# Designing a minibinder for a SnoaL-like protein

The target is a SnoaL-like domain-containing protein from Rhodobacterales, and its sequence here may cover only one domain. Its binding site spans helices, strands and loops, mixing hydrophobic, polar and charged side chains.

Target sequence: MYDSEFRELLDDISYCFITGDIQSWRNRIIAPFSLVTKHGAEILETEDALRENFGLYRQACTIMGLDEVYREPVSLEACPDGTWLGTYTTHLLAKGKRATAPYTATGLLHLREGRFLMSAILNARGHHEWTGSNIDHETS

Starting binder, 68 residues: NSKAITKQMRNFFKKVMDMDADDEAEFQAEFLEILQKDDEEKFKELLKKFGLADIDFDDLKDFLQAMP

Backbone model:
Amino acid sequence: MYDSEFRELLDDISYCFITGDIQSWRNRIIAPFSLVTKHGAEILETEDALRENFGLYRQACTIMGLDEVYREPVSLEACPDGTWLGTYTTHLLAKGKRATAPYTATGLLHLREGRFLMSAILNARGHHEWTGSNIDHETS
Amino acid sequence: NSKAITKQMRNFFKKVMDMDADDEAEFQAEFLEILQKDDEEKFKELLKKFGLADIDFDDLKDFLQAMP
Repeated sequence: MYDSEFRELLDDISYCFITGDIQSWRNRIIAPFSLVTKHGAEILETEDALRENFGLYRQACTIMGLDEVYREPVSLEACPDGTWLGTYTTHLLAKGKRATAPYTATGLLHLREGRFLMSAILNARGHHEWTGSNIDHETS
Repeated sequence: NSKAITKQMRNFFKKVMDMDADDEAEFQAEFLEILQKDDEEKFKELLKKFGLADIDFDDLKDFLQAMP
């Protein structure tokens, strides 16, 4: 039963962007860390690269006026090699309103000393889930 | 390439963070509304209004969605 640990991982990598608690975030991240988007993969290999990445998203949250970031678990799947795939939806909020449409990502997770650590984030998309914002404005 | 997009975002955020308090507050309110309404044309207008580099709105959204 690792659902509680997955929720703890998600909490540790969410509120930190509002408070600036880089250590909460860093303790859950494995270097090298892979950011996989529609533009390809960016590999964060060094402590400086990780720190810079956290700082960029901190600045983004500040500029958007966010006061809440939370991530909602969608699924957690054990792999035969002992890794895990954790899928979650991210919600960015400013004063109780969504700043963007929610978006879904999958993390490649490793269980170490009873804790999930992440080595990659995959923005694996259907076209609505990746861009997200058009879904809230479209009628079916 | 993803490194070029990250550099563009770094420059964009730095410029906004360097604004005085009144300009930053105005920018933030308009920027948040643009994101909420997914309004690419208003985003382009916002960039011109504040003398910011012309960055692609889809690249900005993709960057935000990669927050680990």

All structures and binding changes here come from a computational model, and none is measured. Each variant makes its substitutions in the running best binder, initially the starting design, and is compared with it.

## 1. What does I5S+Q28T do to binding?

Prediction: The modelled interaction gets much weaker. Binder Ile5 packs against target His39, a contact that serine gives up. At binder position 28, the shorter threonine still holds target Ile63 and Met64 but loses Thr62 and Gly65. Binder Asp59 also loses its hydrogen bond to target His39. Either substitution could be responsible.

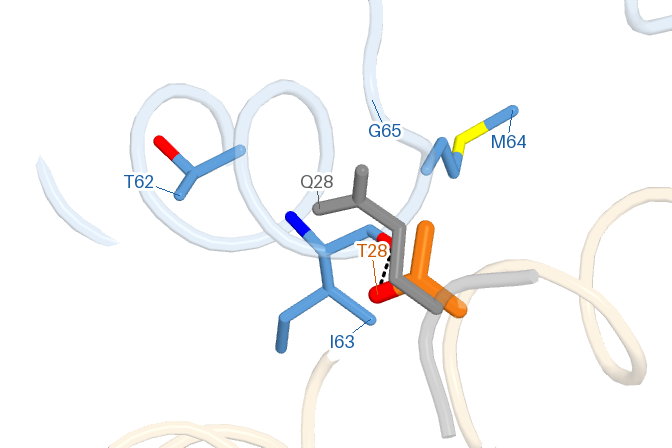
Q28T beside target Thr62, Ile63, Met64 and Gly65, with the old side chain gray, the new one orange and target residues blue. In every panel, a dashed line is a polar contact in that particular model; the text goes by what most predictions agree on, which may be fewer bonds.

## 2. How does D62E fare?

Prediction: It performs about the same in silico and is not kept. Like aspartate, binder Glu62 lies against target Lys38 and His39, and its longer reach adds a salt bridge to Lys38 and a hydrogen bond to target Asn123. Either acid seems to suit this spot, though the extra bonds bring no evident gain.

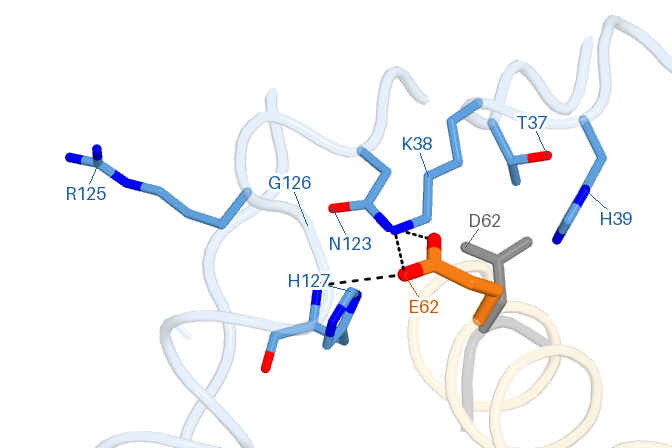
D62E with target Lys38, His39, Asn123 and Arg125.

## 3. What happens with L64S+M67F?

Prediction: The pair is predicted to diminish binding sharply. Serine at binder position 64 keeps the backbone hydrogen bond to target Tyr103 but loses leucine's packing on target Met64. Binder Phe67 stays against target Phe17 and Tyr57, trading Val69 for Cys61 and Leu92. Lost hydrophobic contact or a rigid ring replacing flexible methionine could each explain the drop.

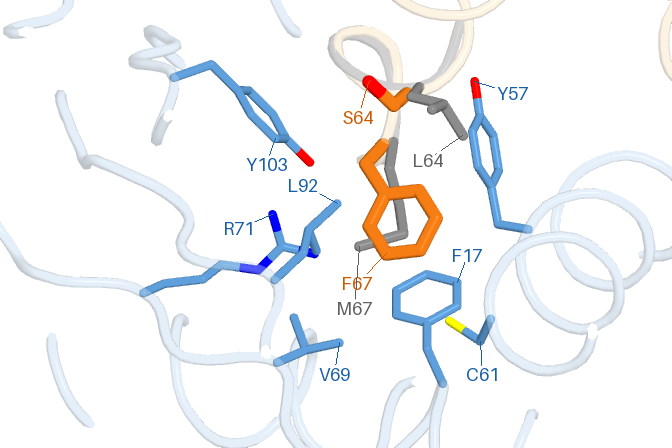
L64S+M67F among target Phe17, Tyr57, Cys61, Val69, Leu92 and Tyr103.

## 4. How does D38Q+F63L compare?

Prediction: This variant underperforms in silico. Binder Asp38 only grazes target Asn134, and glutamine finds no lasting partner. Binder Leu63 keeps phenylalanine's contacts with target Leu56 and Tyr57, although a smaller, nonaromatic side chain may fill the space less well. Binder Gln28 also loses its hydrogen bond to the backbone of target Ile63.

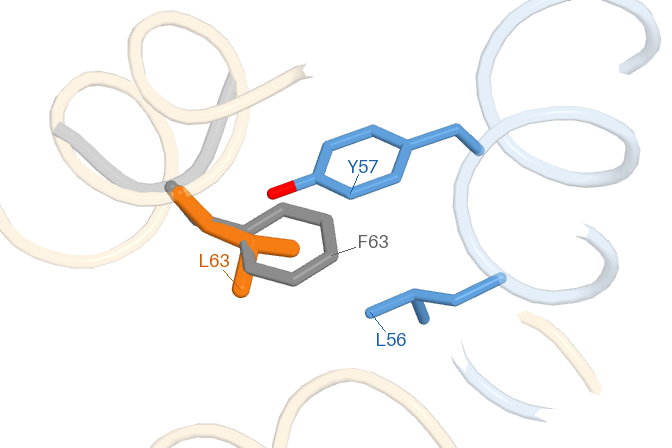
F63L next to target Leu56 and Tyr57.

## 5. What is the effect of L32K+D62R?

Prediction: Modelled binding becomes far weaker. Binder Leu32 rests on target Ala94 and Ala99, whereas lysine leaves these small nonpolar residues for target Met64. Arginine at binder position 62 keeps target His39 but loses Lys38, plausibly through repulsion between positive charges. The bond from binder Asp59 to target His39 goes too, and neither substitution can be blamed alone.

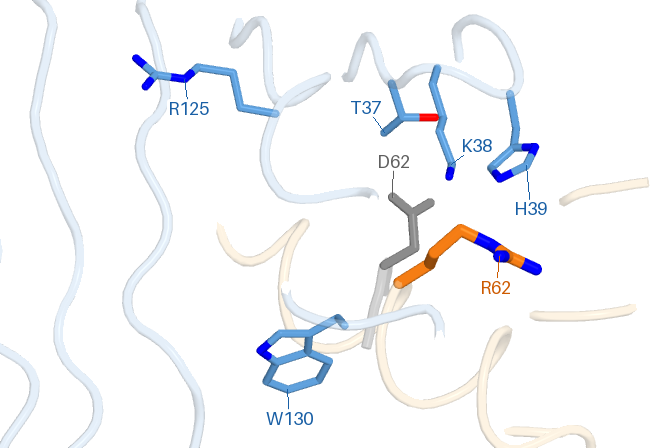
D62R near target Thr37, Lys38, His39 and Arg125.

## 6. What follows from F63L+L64I?

Prediction: These substitutions are expected to diminish binding. Binder Leu63 still touches target Leu56 and Tyr57, but the backbone hydrogen bond to Tyr57 disappears. Binder Ile64 retains leucine's contacts with target Met64 and Tyr103. The smaller side chain at 63 is again a suspect, though isoleucine's branching close to the backbone could also strain this helix.

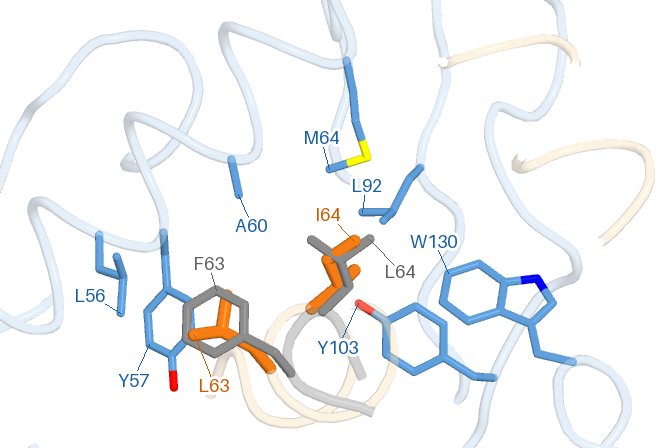
F63L+L64I with target Leu56, Tyr57, Met64 and Tyr103.

## 7. How does Q36L affect the interaction?

Prediction: The modelled interaction is essentially unchanged, and the starting design remains the running best. Binder Gln36 hydrogen bonds to the backbone of target Arg98 and lies against Ala99. Leucine gives up both and leans on target Thr100, while the bond between the two backbones at Ala99 survives. New packing may offset the lost polar contact.

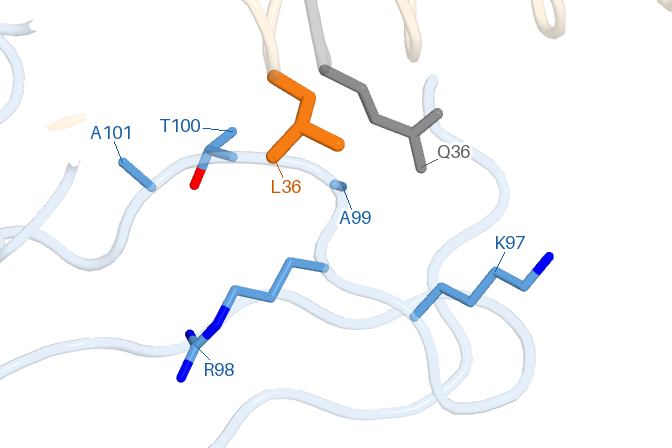
Q36L along target Arg98, Ala99 and Thr100.

## 8. What does N1S+Q28K do?

Prediction: The pair is predicted to boost binding and becomes the running best. Binder Asn1 has no stable partner, and serine merely brushes target His39. Binder Lys28 keeps only the packing on target Ile63, shedding glutamine's hydrogen bonds and its contacts with Met64 and Gly65. These sparser contacts do not explain the gain, and neither substitution is tested alone.

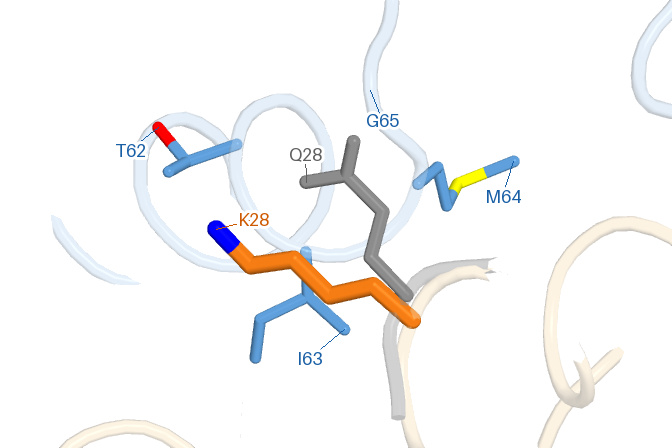
Q28K beside target Thr62, Ile63, Met64 and Gly65.

## 9. How does K28W perform?

Prediction: It underperforms badly in silico. Binder Trp28 touches more than lysine does, adding target Met64, Gly65 and a hydrogen bond to the Ile63 backbone. Elsewhere, binder Gln36 loses its backbone bond to target Ala99, and binder Asp59 its bond to target His39. The bulky ring may shift the binder, gaining local contact at the expense of the overall fit.

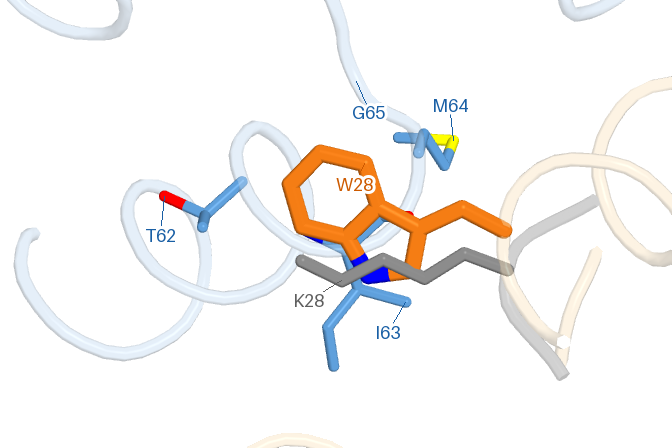
K28W against target Thr62, Ile63, Met64 and Gly65.

## 10. What happens with F31E+D58Y?

Prediction: The modelled interaction is much weaker, and no reliable bound arrangement emerges, so the new contacts are unknown. Beforehand, binder Phe31 packs on target Ile63, while binder Asp58 has no consistent partner. Placing a charged glutamate on that hydrophobic patch is a plausible cause, but the tyrosine may contribute.

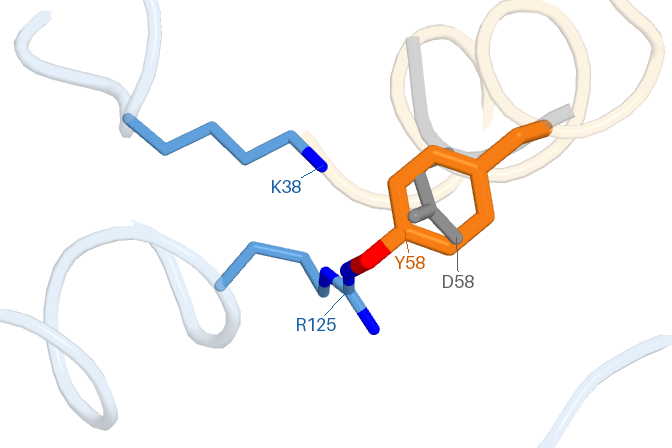
D58Y with target Lys38 and Arg125.

## 11. What is the effect of S2A?

Prediction: The modelled interaction gets stronger, and this variant becomes the running best. Binder Ser2 only skims the target from Thr37 to Glu42. Alanine packs on target His39 and Glu42 and forms a backbone-to-backbone hydrogen bond with His39. Binder Asp59 also gains a salt bridge to target Lys38. Alanine's small methyl group and preference for helices may seat the start of the first helix more firmly.

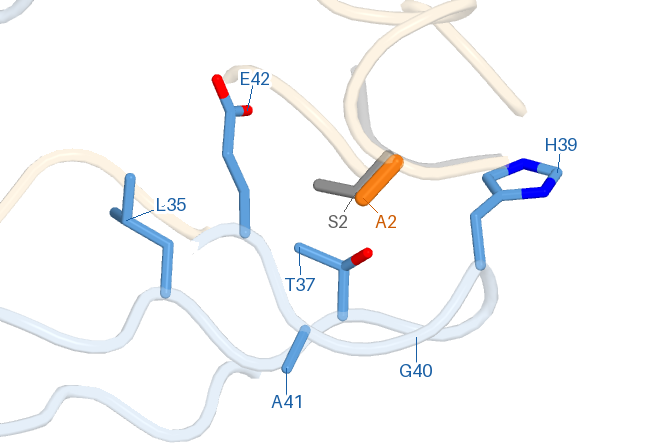
S2A next to target Thr37, His39, Gly40, Ala41 and Glu42.

## 12. How does D59L+K61F fare?

Prediction: This combination is predicted to diminish binding. At binder position 59, leucine can still touch target His39 but cannot supply aspartate's hydrogen bond to it or the salt bridge to Lys38. Binder Phe61 reaches target His127, where lysine has no steady contact, while binder Ala2 loses its backbone bond to target His39. The lost polar bonds probably outweigh the new packing.

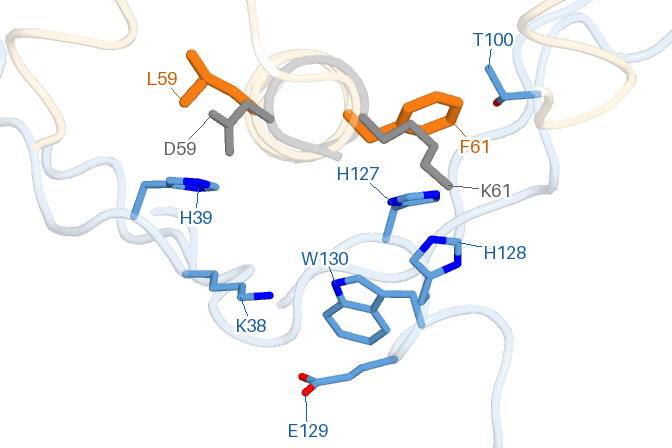
D59L+K61F near target Lys38, His39 and His127.

## 13. What does M9Q do?

Prediction: Modelled binding weakens. Binder Met9 only just reaches target Leu56, and glutamine makes no lasting contact. Nearby, binder Ala2 and Ile5 both lose their hold on target His39. Methionine may help position the first helix in a way that polar glutamine cannot, which would make the effect indirect.

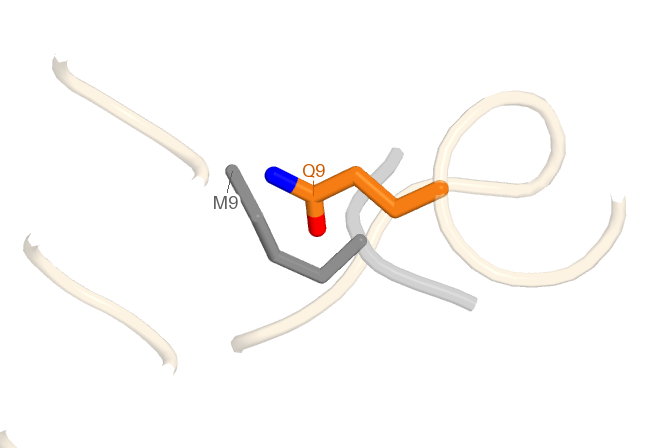
M9Q, with no target residue close enough to be drawn.

## 14. How does F12L+E24K compare?

Prediction: The variant outperforms the running best in silico and takes its place. Neither binder position has a steady target contact before or after. However, binder Phe13 and Met17 now pack on target Gln59, and binder Phe27 regains target Ile63. The first two helices may settle differently against the target, though the credit cannot be assigned to either substitution.

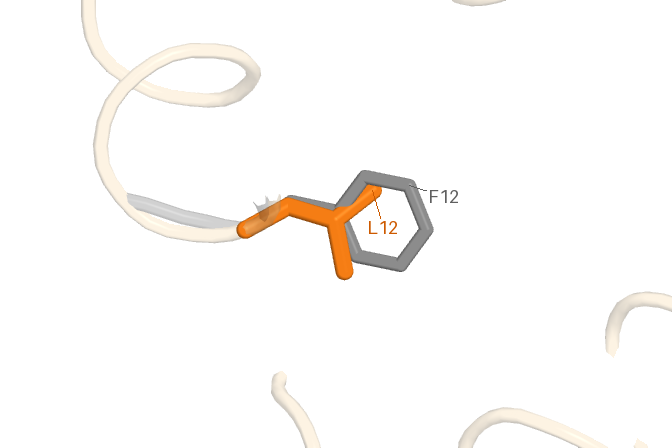
F12L, with no target residue near enough to appear.

## 15. What follows from Q65H?

Prediction: Computed binding holds roughly level, so glutamine stays. Binder Gln65 packs on target Tyr103 and Asn123 and hydrogen bonds to Arg125. Histidine preserves the packing without the hydrogen bond, suggesting that this bond is dispensable when another polar side chain fills the space.

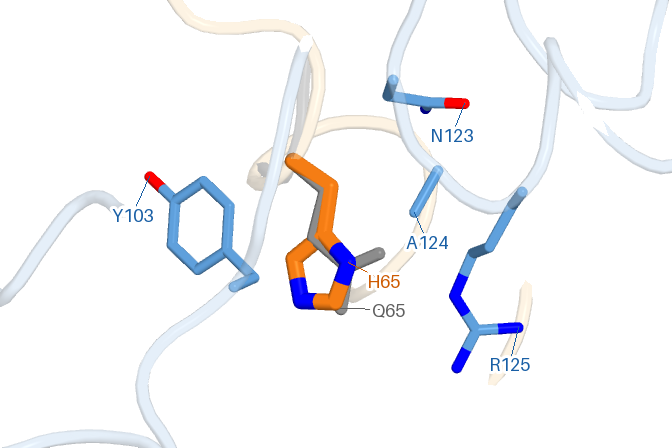
Q65H among target Tyr103, Asn123, Ala124 and Arg125.

## 16. How does D62S+F63L affect the interaction?

Prediction: The modelled interaction gets weaker. Binder Asp62 by now hydrogen bonds to target Asn123 and the Lys38 backbone, whereas serine only rests against Lys38. Binder Leu63 retains the contacts with target Leu56 and Tyr57. Losing the acid's bonds is a likely cost, but every variant carrying F63L underperforms in silico, so that substitution may share the blame.

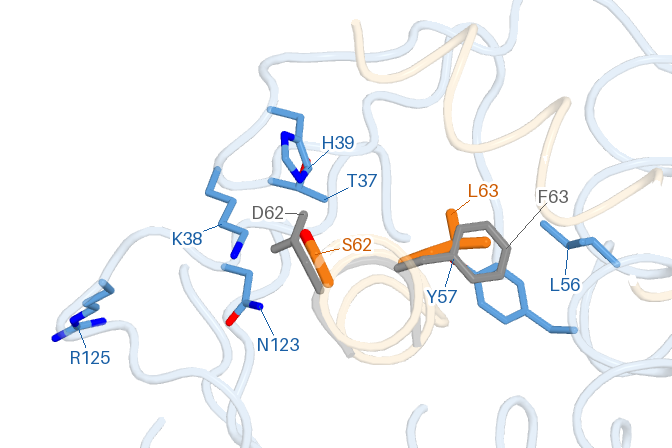
D62S+F63L with target Lys38, His39, Leu56, Tyr57 and Asn123.

## 17. What happens with F13L+Q65D?

Prediction: Together they are expected to diminish binding. Binder Leu13 touches the same target residues as phenylalanine (Leu56, Gln59, Ala60 and Ile63), with less bulk. Binder Asp65 keeps target Tyr103 and makes a backbone hydrogen bond to Asn123, but loses the packing on Asn123 and the bond to Arg125. Either smaller side chain could loosen the fit.

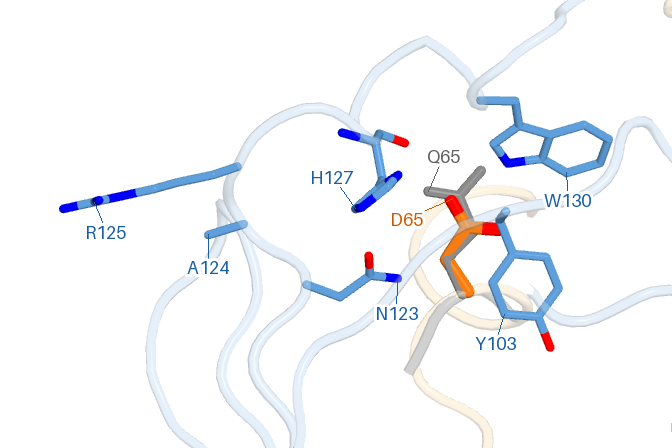
Q65D beside target Tyr103, Asn123 and Arg125.

## 18. What is the effect of Q65L?

Prediction: Leucine underperforms glutamine in silico. Binder Leu65 packs on target Tyr103 and Gly126 but leaves Asn123 and Arg125. Binder Asp58 and Asp59 lose salt bridges to target Lys38, although binder Asp62 gains one. Since histidine is tolerated without the Arg125 bond, the likelier cost is lost polarity or lost packing on Asn123.

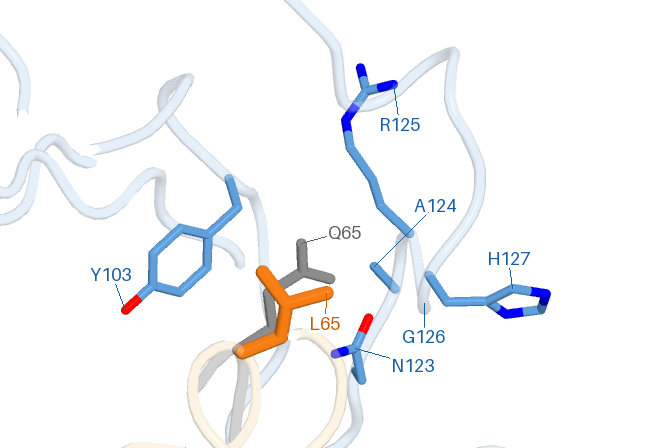
Q65L near target Tyr103, Asn123, Arg125 and Gly126.

## 19. How does M17D+A66G perform?

Prediction: The pair is predicted to diminish binding. Binder Met17 lies across target Gln59, Thr62 and Ile63, while the short, charged aspartate scarcely reaches Gln59. Binder position 66 touches the target only lightly with either residue, but glycine may loosen its helix. Binder Lys28 also loses a hydrogen bond to the backbone of target Thr62. Both substitutions could contribute.

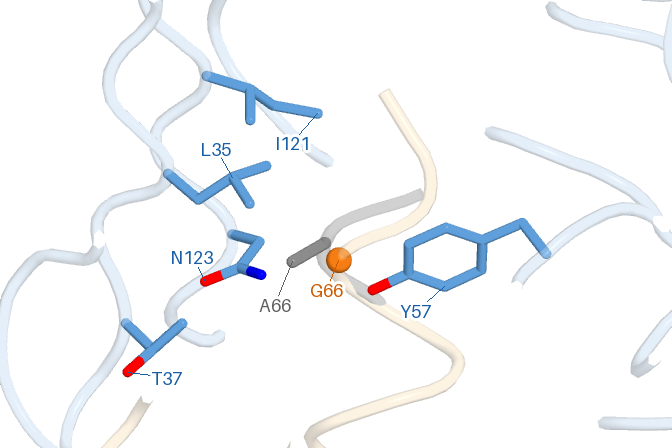
A66G with target Leu35, Thr37, Tyr57, Ile121 and Asn123.

## What does this target want from a binder?

The best design overall comes from variant 14 and carries N1S+S2A+F12L+E24K+Q28K. It far outperforms the starting design in silico, and its interface is modelled with confidence.

Final binder: SAKAITKQMRNLFKKVMDMDADDKAEFKAEFLEILQKDDEEKFKELLKKFGLADIDFDDLKDFLQAMP

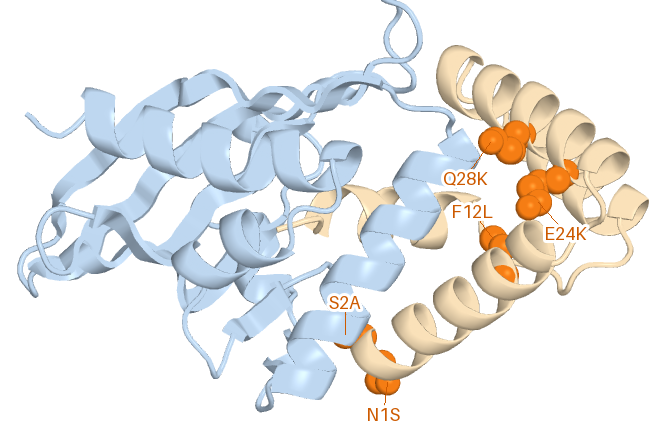
The final complex, with the target pale blue, the binder pale orange and side chains that differ from the start as orange spheres.

The predictions favor hydrophobic cover for the target helix running from Leu56 to Met64, supplied by binder Phe13, Val16, Met17, Phe27, Phe31, Leu35, Phe63 and Leu64. Binder Leu32 rests on target Ala94 and Ala99, while binder Met67 and Pro68 meet target aromatics including Phe17, Trp25 and Tyr57. Variants that shrink or charge these binder residues underperform, though the evidence comes from paired substitutions and several positions are untested.

Around target Lys38 and His39, the predictions favor acids, with aspartate at binder position 59 and aspartate or glutamate at 62. They also favor alanine at binder position 2, methionine at 9, and polar, uncharged glutamine or histidine at 65. Lysine at 28, leucine at 12 and lysine at 24 each arrive as part of a successful pair, while position 36 accepts glutamine or leucine.

The modelled results argue against tryptophan at binder position 28 and leucine at 65 and, less directly, against leucine at 63, arginine at 62 and charges on the hydrophobic face. Extra contacts alone do not ensure stronger predicted binding, especially when those with target His39 are disturbed.